# Mutating a minibinder against Chlamydia pneumoniae dihydroneopterin aldolase

The target is the probable dihydroneopterin aldolase of Chlamydia pneumoniae.

Target sequence: MIAIERYQLIISKFRMWLFLGCSVEERHFKQPVLISVTFSYNEVPSACLSDKLSDACCYLEVTSLIEEIANTKPYALIEHLANELFDSLVISFGDKASKIDLEVEKERPPVPNLLNPIKFTISKELCPSPVLSA

Starting binder sequence: NKEKKLQKNYNLLFFILVQVLGDYYDTSELDKEAKEIAKKMSDDEVEELRKISDPDEALKVMKKYPKFFKNVLKKIQ

Here is the predicted structure of the unmutated complex.
Amino acid sequence: MIAIERYQLIISKFRMWLFLGCSVEERHFKQPVLISVTFSYNEVPSACLSDKLSDACCYLEVTSLIEEIANTKPYALIEHLANELFDSLVISFGDKASKIDLEVEKERPPVPNLLNPIKFTISKELCPSPVLSA
Amino acid sequence: NKEKKLQKNYNLLFFILVQVLGDYYDTSELDKEAKEIAKKMSDDEVEELRKISDPDEALKVMKKYPKFFKNVLKKIQ
């Protein structure tokens, strides 16, 4: 209990061109949206030991899920897009990680003098699956 | 009226320039360019861009109008 182990799988800045926003322009013209996901583990993940894909958070499955959810509709709010993505990630991968972090960015906000993307983040420590001894 | 049309044309041009050229210019530069271009483009020419939803297609249209976009497009390639 005295060693600090940090295991993470990081998918950084997965880029999609989406309709995102409330303005007339945003509803009719695609914007670049960046999605980053971090899976954190409190103990060595099974995949580190087994070399089995079924034990891992497959990054191809993760990016496919992100793409599917992001394209279900032209979202109005970055917050709602982020929430829908996060809920889906938890459902699909929450049993494999101790923590999930999500960042959603509007890469090119059309605001004069705003130099950096607009970001919304969700972070959640996950309860371990209750595998109770009878 | 004329001021409202100019504002709508500016809004579209600024938005499109930011989405297409954001890697090459900051938003204050593109704001300045959009204002100048909006004064020069006809409503019909602006409407050609308003129909486009994709940055690659917008770039193709901008290349058809070098009298308006030559200066902003020079950093591409």

All structures and outcomes here are computed rather than measured, so real binding may differ from these predictions.

## Trial 1: S28V

What does valine do in place of serine in the binder's helix 2?

Prediction: Computed binding goes up slightly. S28 only grazes target N113, whereas valine rests against it, probably because the branched side chain offers more surface. This design becomes the current lead.

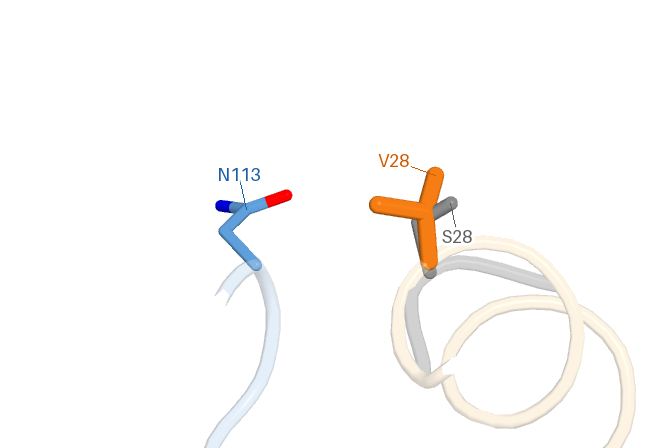
S28V beside target N113, with the old side chain in gray, the new in orange and the target in blue. Only one of the repeated predictions is pictured each time, with dashes for its possible hydrogen bonds; the text counts only contacts that most of the models share.

## Trial 2: T27V

What if the neighboring threonine trades its hydroxyl for a methyl group?

Prediction: Computed binding is about unchanged. T27 hydrogen-bonds to the target backbone at N113 and L114, while valine simply lies against target N113 and L115. Binder D26, V28 and D31 lose contacts, and binder S53 gains a hydrogen bond to the backbone of target H28. Gains and losses may cancel, and the mutation is not kept.

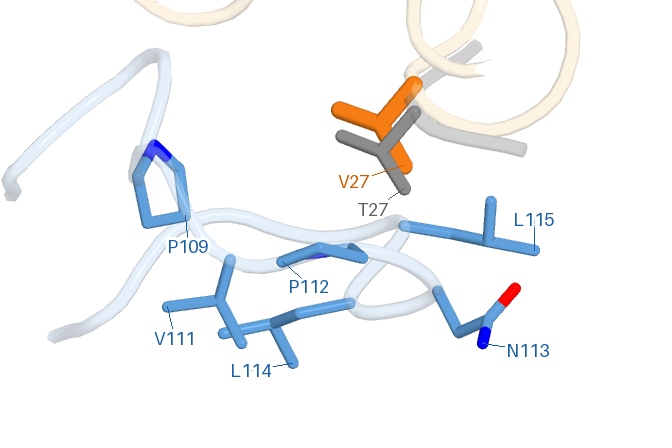
T27V with target P109 and V111 through L115.

## Trial 3: V18L and S53F

How do larger hydrophobic residues fare in helix 1 and a binder loop?

Prediction: The pair is strongly disfavored by the calculation. In the current lead, V18 touches target R108, and S53 sits against target F19 and H28 while making a backbone hydrogen bond with target K30. The mutant cannot be placed reliably on the target. Crowding is possible at either site, but neither mutation can be singled out, and both are dropped.

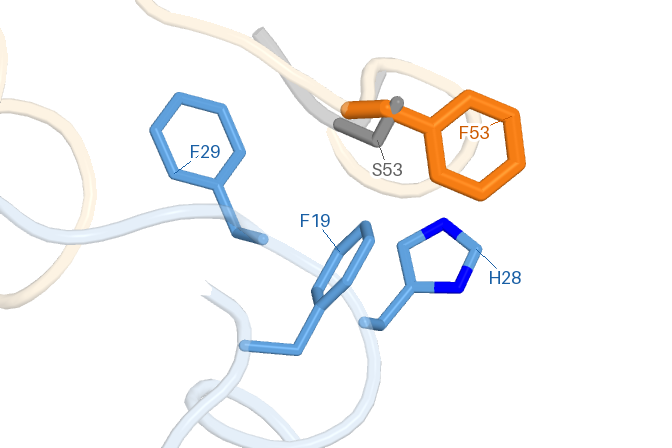
S53F with target F19, H28 and F29.

## Trial 4: V28N and I52V

What comes of an amide in helix 2 and a shorter side chain at loop position 52?

Prediction: This is a slightly better predicted binder. N28 keeps valine's contact with target N113 and adds hydrogen bonds to its side chain and backbone, a plausible advantage beside a polar partner. V52 settles against target F29, which I52 only brushed, while binder D26 loses target L115. This trial alone cannot divide the credit, and both mutations join the current lead.

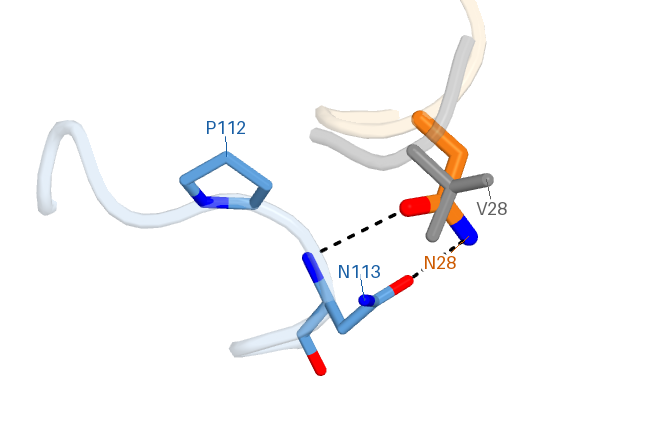
V28N with target P112 and N113.

## Trial 5: G22Y, D31I and P55F

What happens when helices 1, 2 and 4 each receive a bulky residue?

Prediction: Computed binding goes down sharply. Beforehand, G22 lies at the edge of target R108, D31 meets target P112, and P55 nestles against target W17 and F29. The mutant has no dependable modelled position, so its contacts cannot identify the cause. The current lead stays.

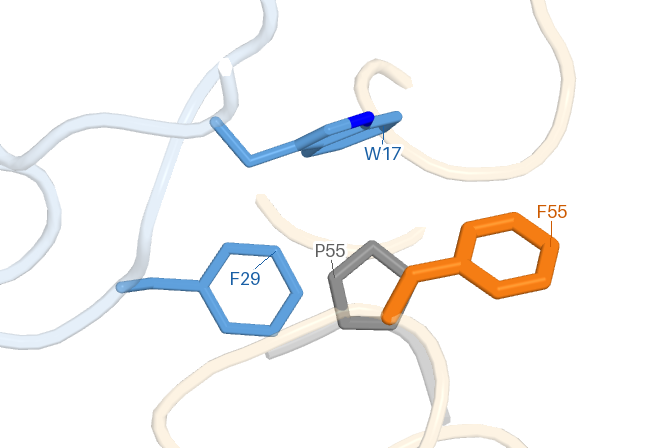
P55F with target W17 and F29.

## Trial 6: V52P

How does the binder loop respond to proline?

Prediction: The calculation shows no real preference. Proline makes only glancing contact with target H28 and F29, giving up valine's closer fit to F29, while binder L12 picks up target E25. That closer fit seems dispensable in this setting. V52 is retained.

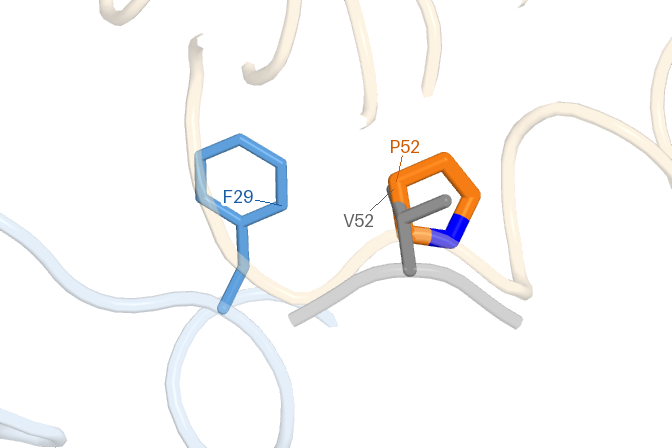
V52P with target F29.

## Trial 7: F15R and S53W

What follows from arginine in helix 1 and tryptophan in the loop?

Prediction: Together they are predicted to impair binding greatly. F15 normally lies among target E25, E26, F29, Q31 and P110, and S53 meets target F19 and the K30 backbone. No trustworthy arrangement emerges for the mutant. The parallel with S53F suggests that an aromatic ring fits poorly at 53, although neither substitution is tested alone. Both mutations are discarded.

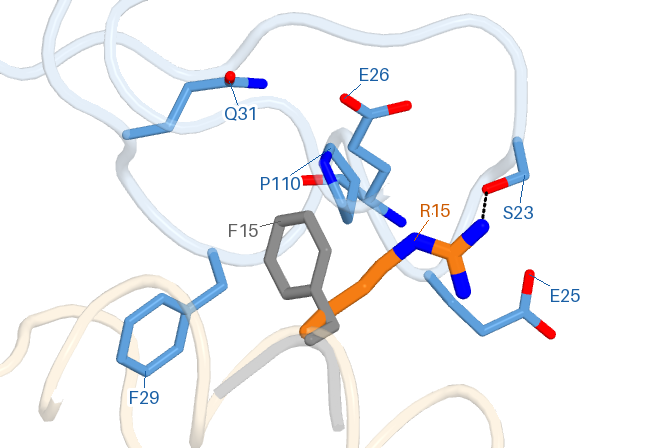
F15R with target E25, E26, F29, Q31 and P110.

## Trial 8: I16M and P55A

What do a flexible methionine in helix 1 and a small alanine in helix 4 do?

Prediction: The result is a poorer predicted binder. M16 preserves isoleucine's contact with target F29, but A55 reaches only target W17, where proline also reached F29. Elsewhere, contacts along target P110 to P112 are reshuffled. Losing the proline ring against an aromatic surface may be the cost, though I16M could contribute. Neither is kept.

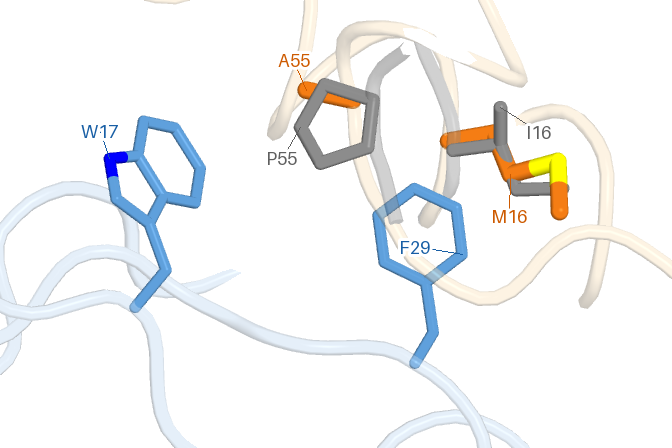
P55A and I16M with target W17 and F29.

## Trial 9: V20Y and P55F

How does the design fare with new aromatic rings in helices 1 and 4?

Prediction: Computed binding falls a long way. Y20 reaches target W17, whereas V20 only skimmed target F29 and R108. F55, however, holds neither of proline's partners, target W17 and F29, and binder F14, F15 and Q19 each shed contact, despite some gains on helix 1. The rings may shift how the binder sits. The current lead stands.

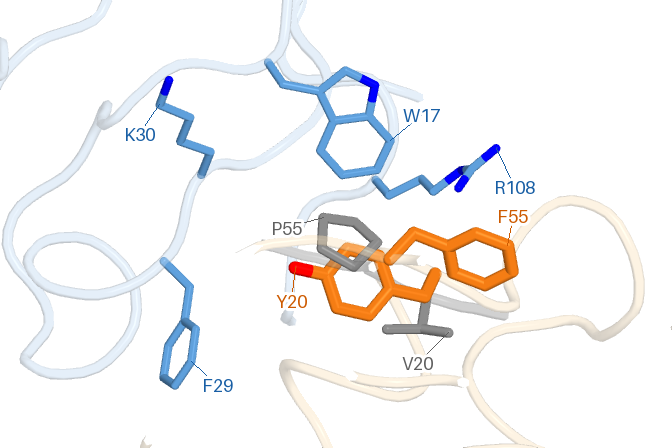
V20Y and P55F with target W17, F29, K30 and R108.

## Trial 10: L21F, V52L and P66R

What is the effect of changing helix 1, the loop and helix 5 together?

Prediction: Computed binding hardly moves. L21 is marginal to target R108, and F21 has no lasting target contact, nor does either residue at 66. L52 loosens from target F29, perhaps offset by binder D26 meeting target L115 and binder T27 hydrogen-bonding to the target V111 backbone. None is carried forward.

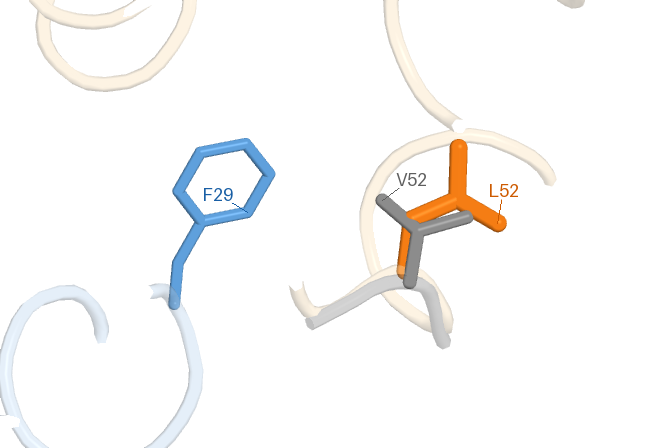
V52L with target F29.

## Trial 11: N11R, L12H and F15R

What if helix 1 becomes more basic?

Prediction: The calculation disfavors this set. N11 and L12 sit at the fringe of target E25, and their replacements find no stable partner. R15 still touches target E25, E26 and P110, but loses F29 and Q31 and forms no salt bridge with the glutamates. Binder T27 and N28 also lose hydrogen bonds to target N113, which may add to the cost. The set is dropped.

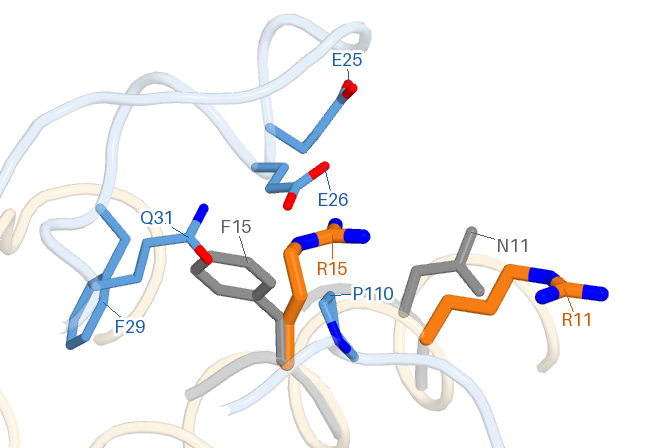
F15R and N11R with target E25, E26, F29, Q31 and P110.

## Trial 12: T27A and S53K

How do alanine in helix 2 and lysine in the loop compare with the current lead?

Prediction: Predicted binding is much the same. A27 gives up threonine's hydrogen bond to the target N113 backbone. K53, like serine, touches target F19 and pairs with the backbone of target K30. That bond needs no particular side chain, and flexible lysine may fit where a rigid ring would not. Neither mutation is adopted.

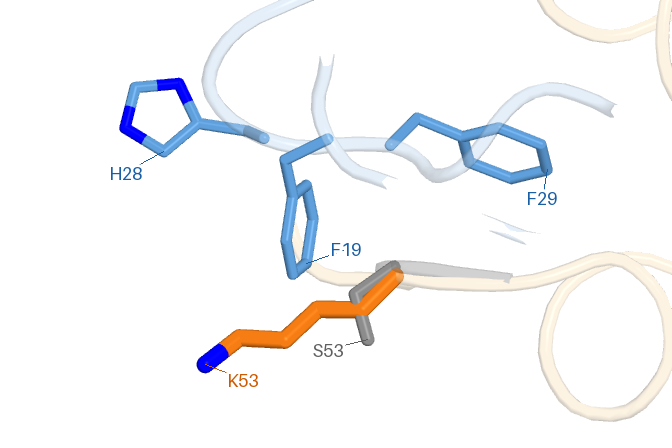
S53K with target F19, H28 and F29.

## Trial 13: F14L and F15R

What happens when adjacent phenylalanines in helix 1 are replaced?

Prediction: The pair is neither favored nor disfavored by the calculation. L14 keeps target P110 and P112 but loses V111, and R15 retains only target E26 and P110. Binder V18 and T27 move against target P110, possibly compensating. F15 thus appears replaceable in some settings, so F15R cannot simply be blamed for trials 7 and 11. The current lead is unchanged.

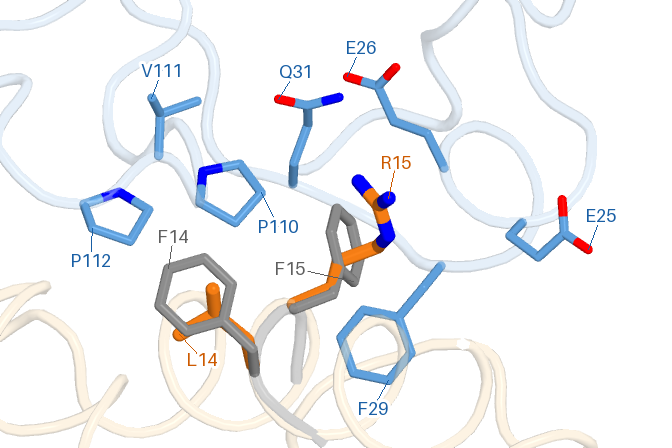
F15R and F14L with target E25, E26, F29, Q31 and P110 through P112.

## Trial 14: V52I

What does restoring the loop's original isoleucine do?

Prediction: Computed binding stays about level. I52 eases away from target F29, while binder D26, T27 and R50 gain contacts. Since this reversal matters so little, V28N is the likelier source of the small gain in trial 4. V52 remains.

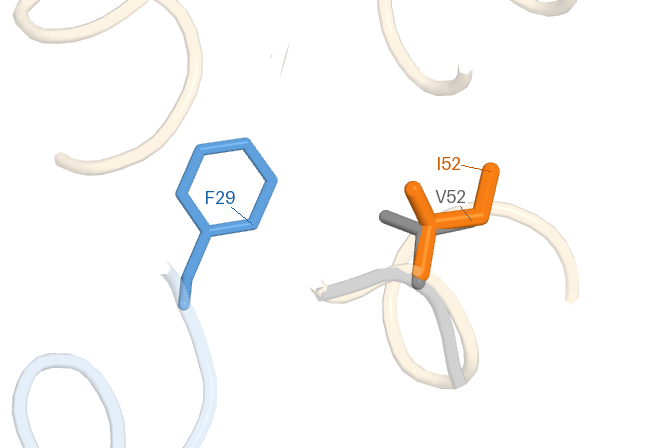
V52I with target F29.

## Trial 15: K4E, T27V and K32E

What results from charge reversals in helices 1 and 2, combined with valine at 27?

Prediction: The combination is predicted to improve binding greatly. V27 exchanges threonine's hydrogen bond to the target N113 backbone for nonpolar contact with target P112. Binder V18 gains target P110, and binder F15 loses target Q31. Positions 4 and 32 have no persistent target contact before or after.

These contacts do not explain so large a gain, and T27V alone made little difference in an earlier lead. The glutamates might act through overall charge or the binder's own structure, but no mutation is isolated here. All three enter the current lead.

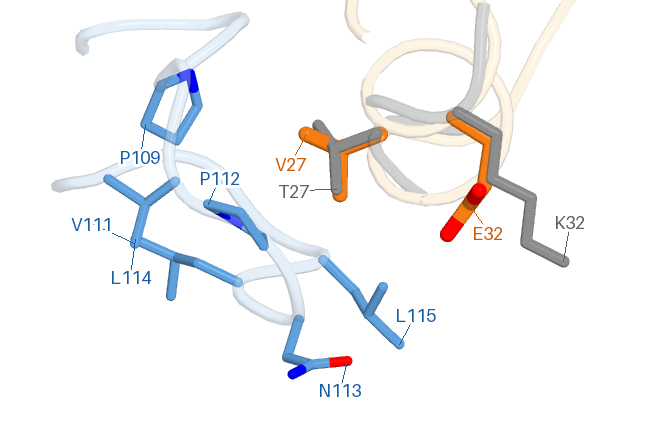
T27V and K32E with target P109 and V111 through L115.

## Trial 16: V52L

How does leucine at loop position 52 behave on its own?

Prediction: Computed binding goes down. Leucine only brushes target H28 and F29, where valine rests against F29. Binder V18 loses target P110, although binder F15 and V27 gain target Q31 and V111. Similar loosening at 52 was tolerated in trials 6, 10 and 14, so the cost probably depends on the surrounding sequence. Valine stays.

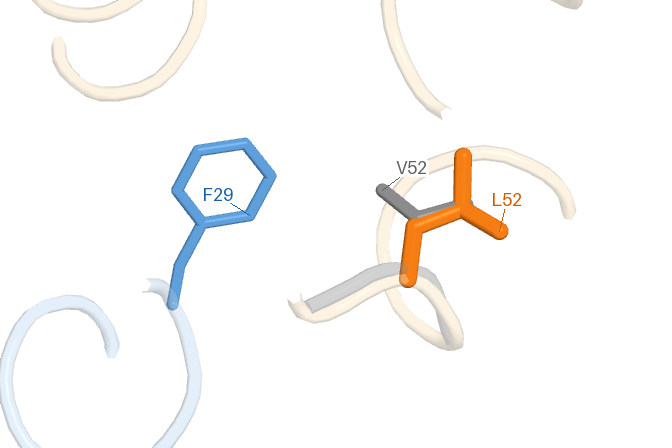
V52L beside target F29.

## Trial 17: D23W

What if an aspartate in helix 1 becomes tryptophan?

Prediction: This is a far poorer predicted binder. D23 forms a salt bridge with target R108, despite lying near the like charge of target E107. Tryptophan touches target R15 and R108 and hydrogen-bonds to E107, but cannot supply the charge pair. Binder Q19 also loses target Q31, and binder V27 loses target P112. The salt bridge, or the fit of a small residue, seems worth more than the added surface. D23 is kept.

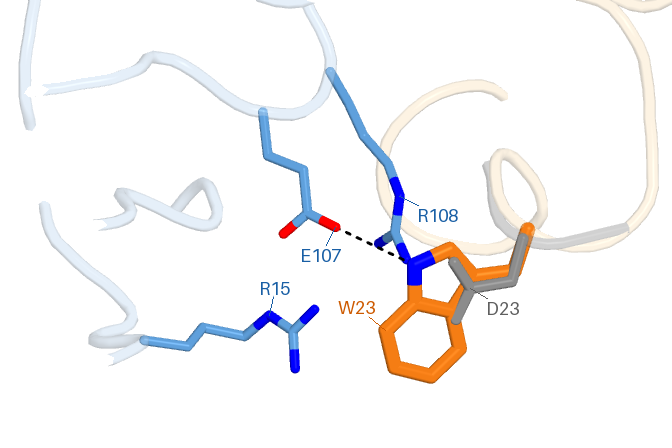
D23W with target R15, E107 and R108.

## Trial 18: Q19M and D54F

What comes of making polar positions in helix 1 and the loop hydrophobic?

Prediction: There is little change in computed binding. M19 loses glutamine's side-chain hydrogen bond to the target R108 backbone, but keeps the bond from its own backbone and lies against target F29, Q31, R108 and P110. F54 meets target W17 and K30, whereas D54 scarcely reached the target. New nonpolar contact may balance the lost bond. Neither mutation is retained.

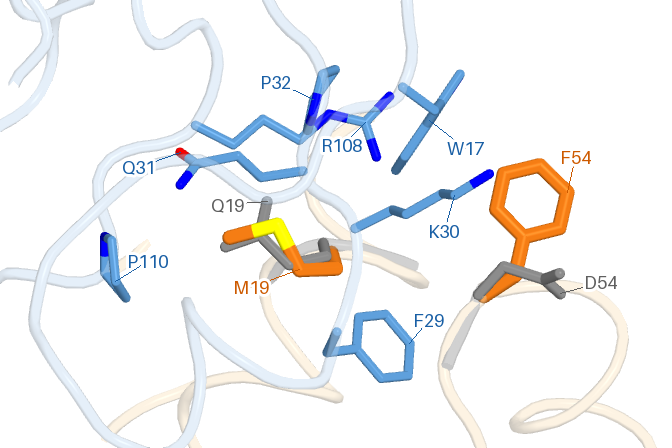
Q19M and D54F with target W17, F29, K30, Q31, R108 and P110.

## The design with K4E, T27V, S28N, K32E and I52V

The best design overall comes from trial 15. It is a far better predicted binder than the start, and its interface is modelled with confidence.

Final binder sequence: NKEEKLQKNYNLLFFILVQVLGDYYDVNELDEEAKEIAKKMSDDEVEELRKVSDPDEALKVMKKYPKFFKNVLKKIQ

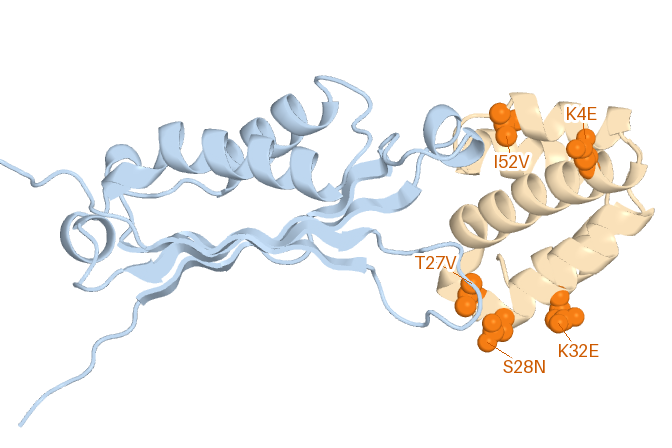
The whole final complex, with the target in pale blue, the binder in pale orange and side chains that differ from the start as orange spheres.

## What the predictions favor against this target

The predictions favor nonpolar cover for target F29 and the proline-rich target loop around P110 to P112. Binder F15, I16, V52, P55 and A58 surround F29, while binder F14, F15, V18 and V27 line the loop. Proline at 55 also reaches target W17, and valine is preferred to leucine at 52 in the final setting.

Polar contacts complete the interface. Target R108 takes a salt bridge from binder D23 and hydrogen bonds from binder Q19, though methionine at 19 is tolerated alongside D54F. Asparagine at binder position 28 appears to suit target N113. Binder position 53 pairs with the target K30 backbone as either serine or lysine. Glutamates at binder positions 4 and 32 are favored as a group with V27, for reasons the contacts leave open.

The clearest change to avoid is replacing binder D23 with tryptophan. Aromatic residues at 53 and replacements of P55 also appear only in designs disfavored by the calculation, though always alongside other mutations.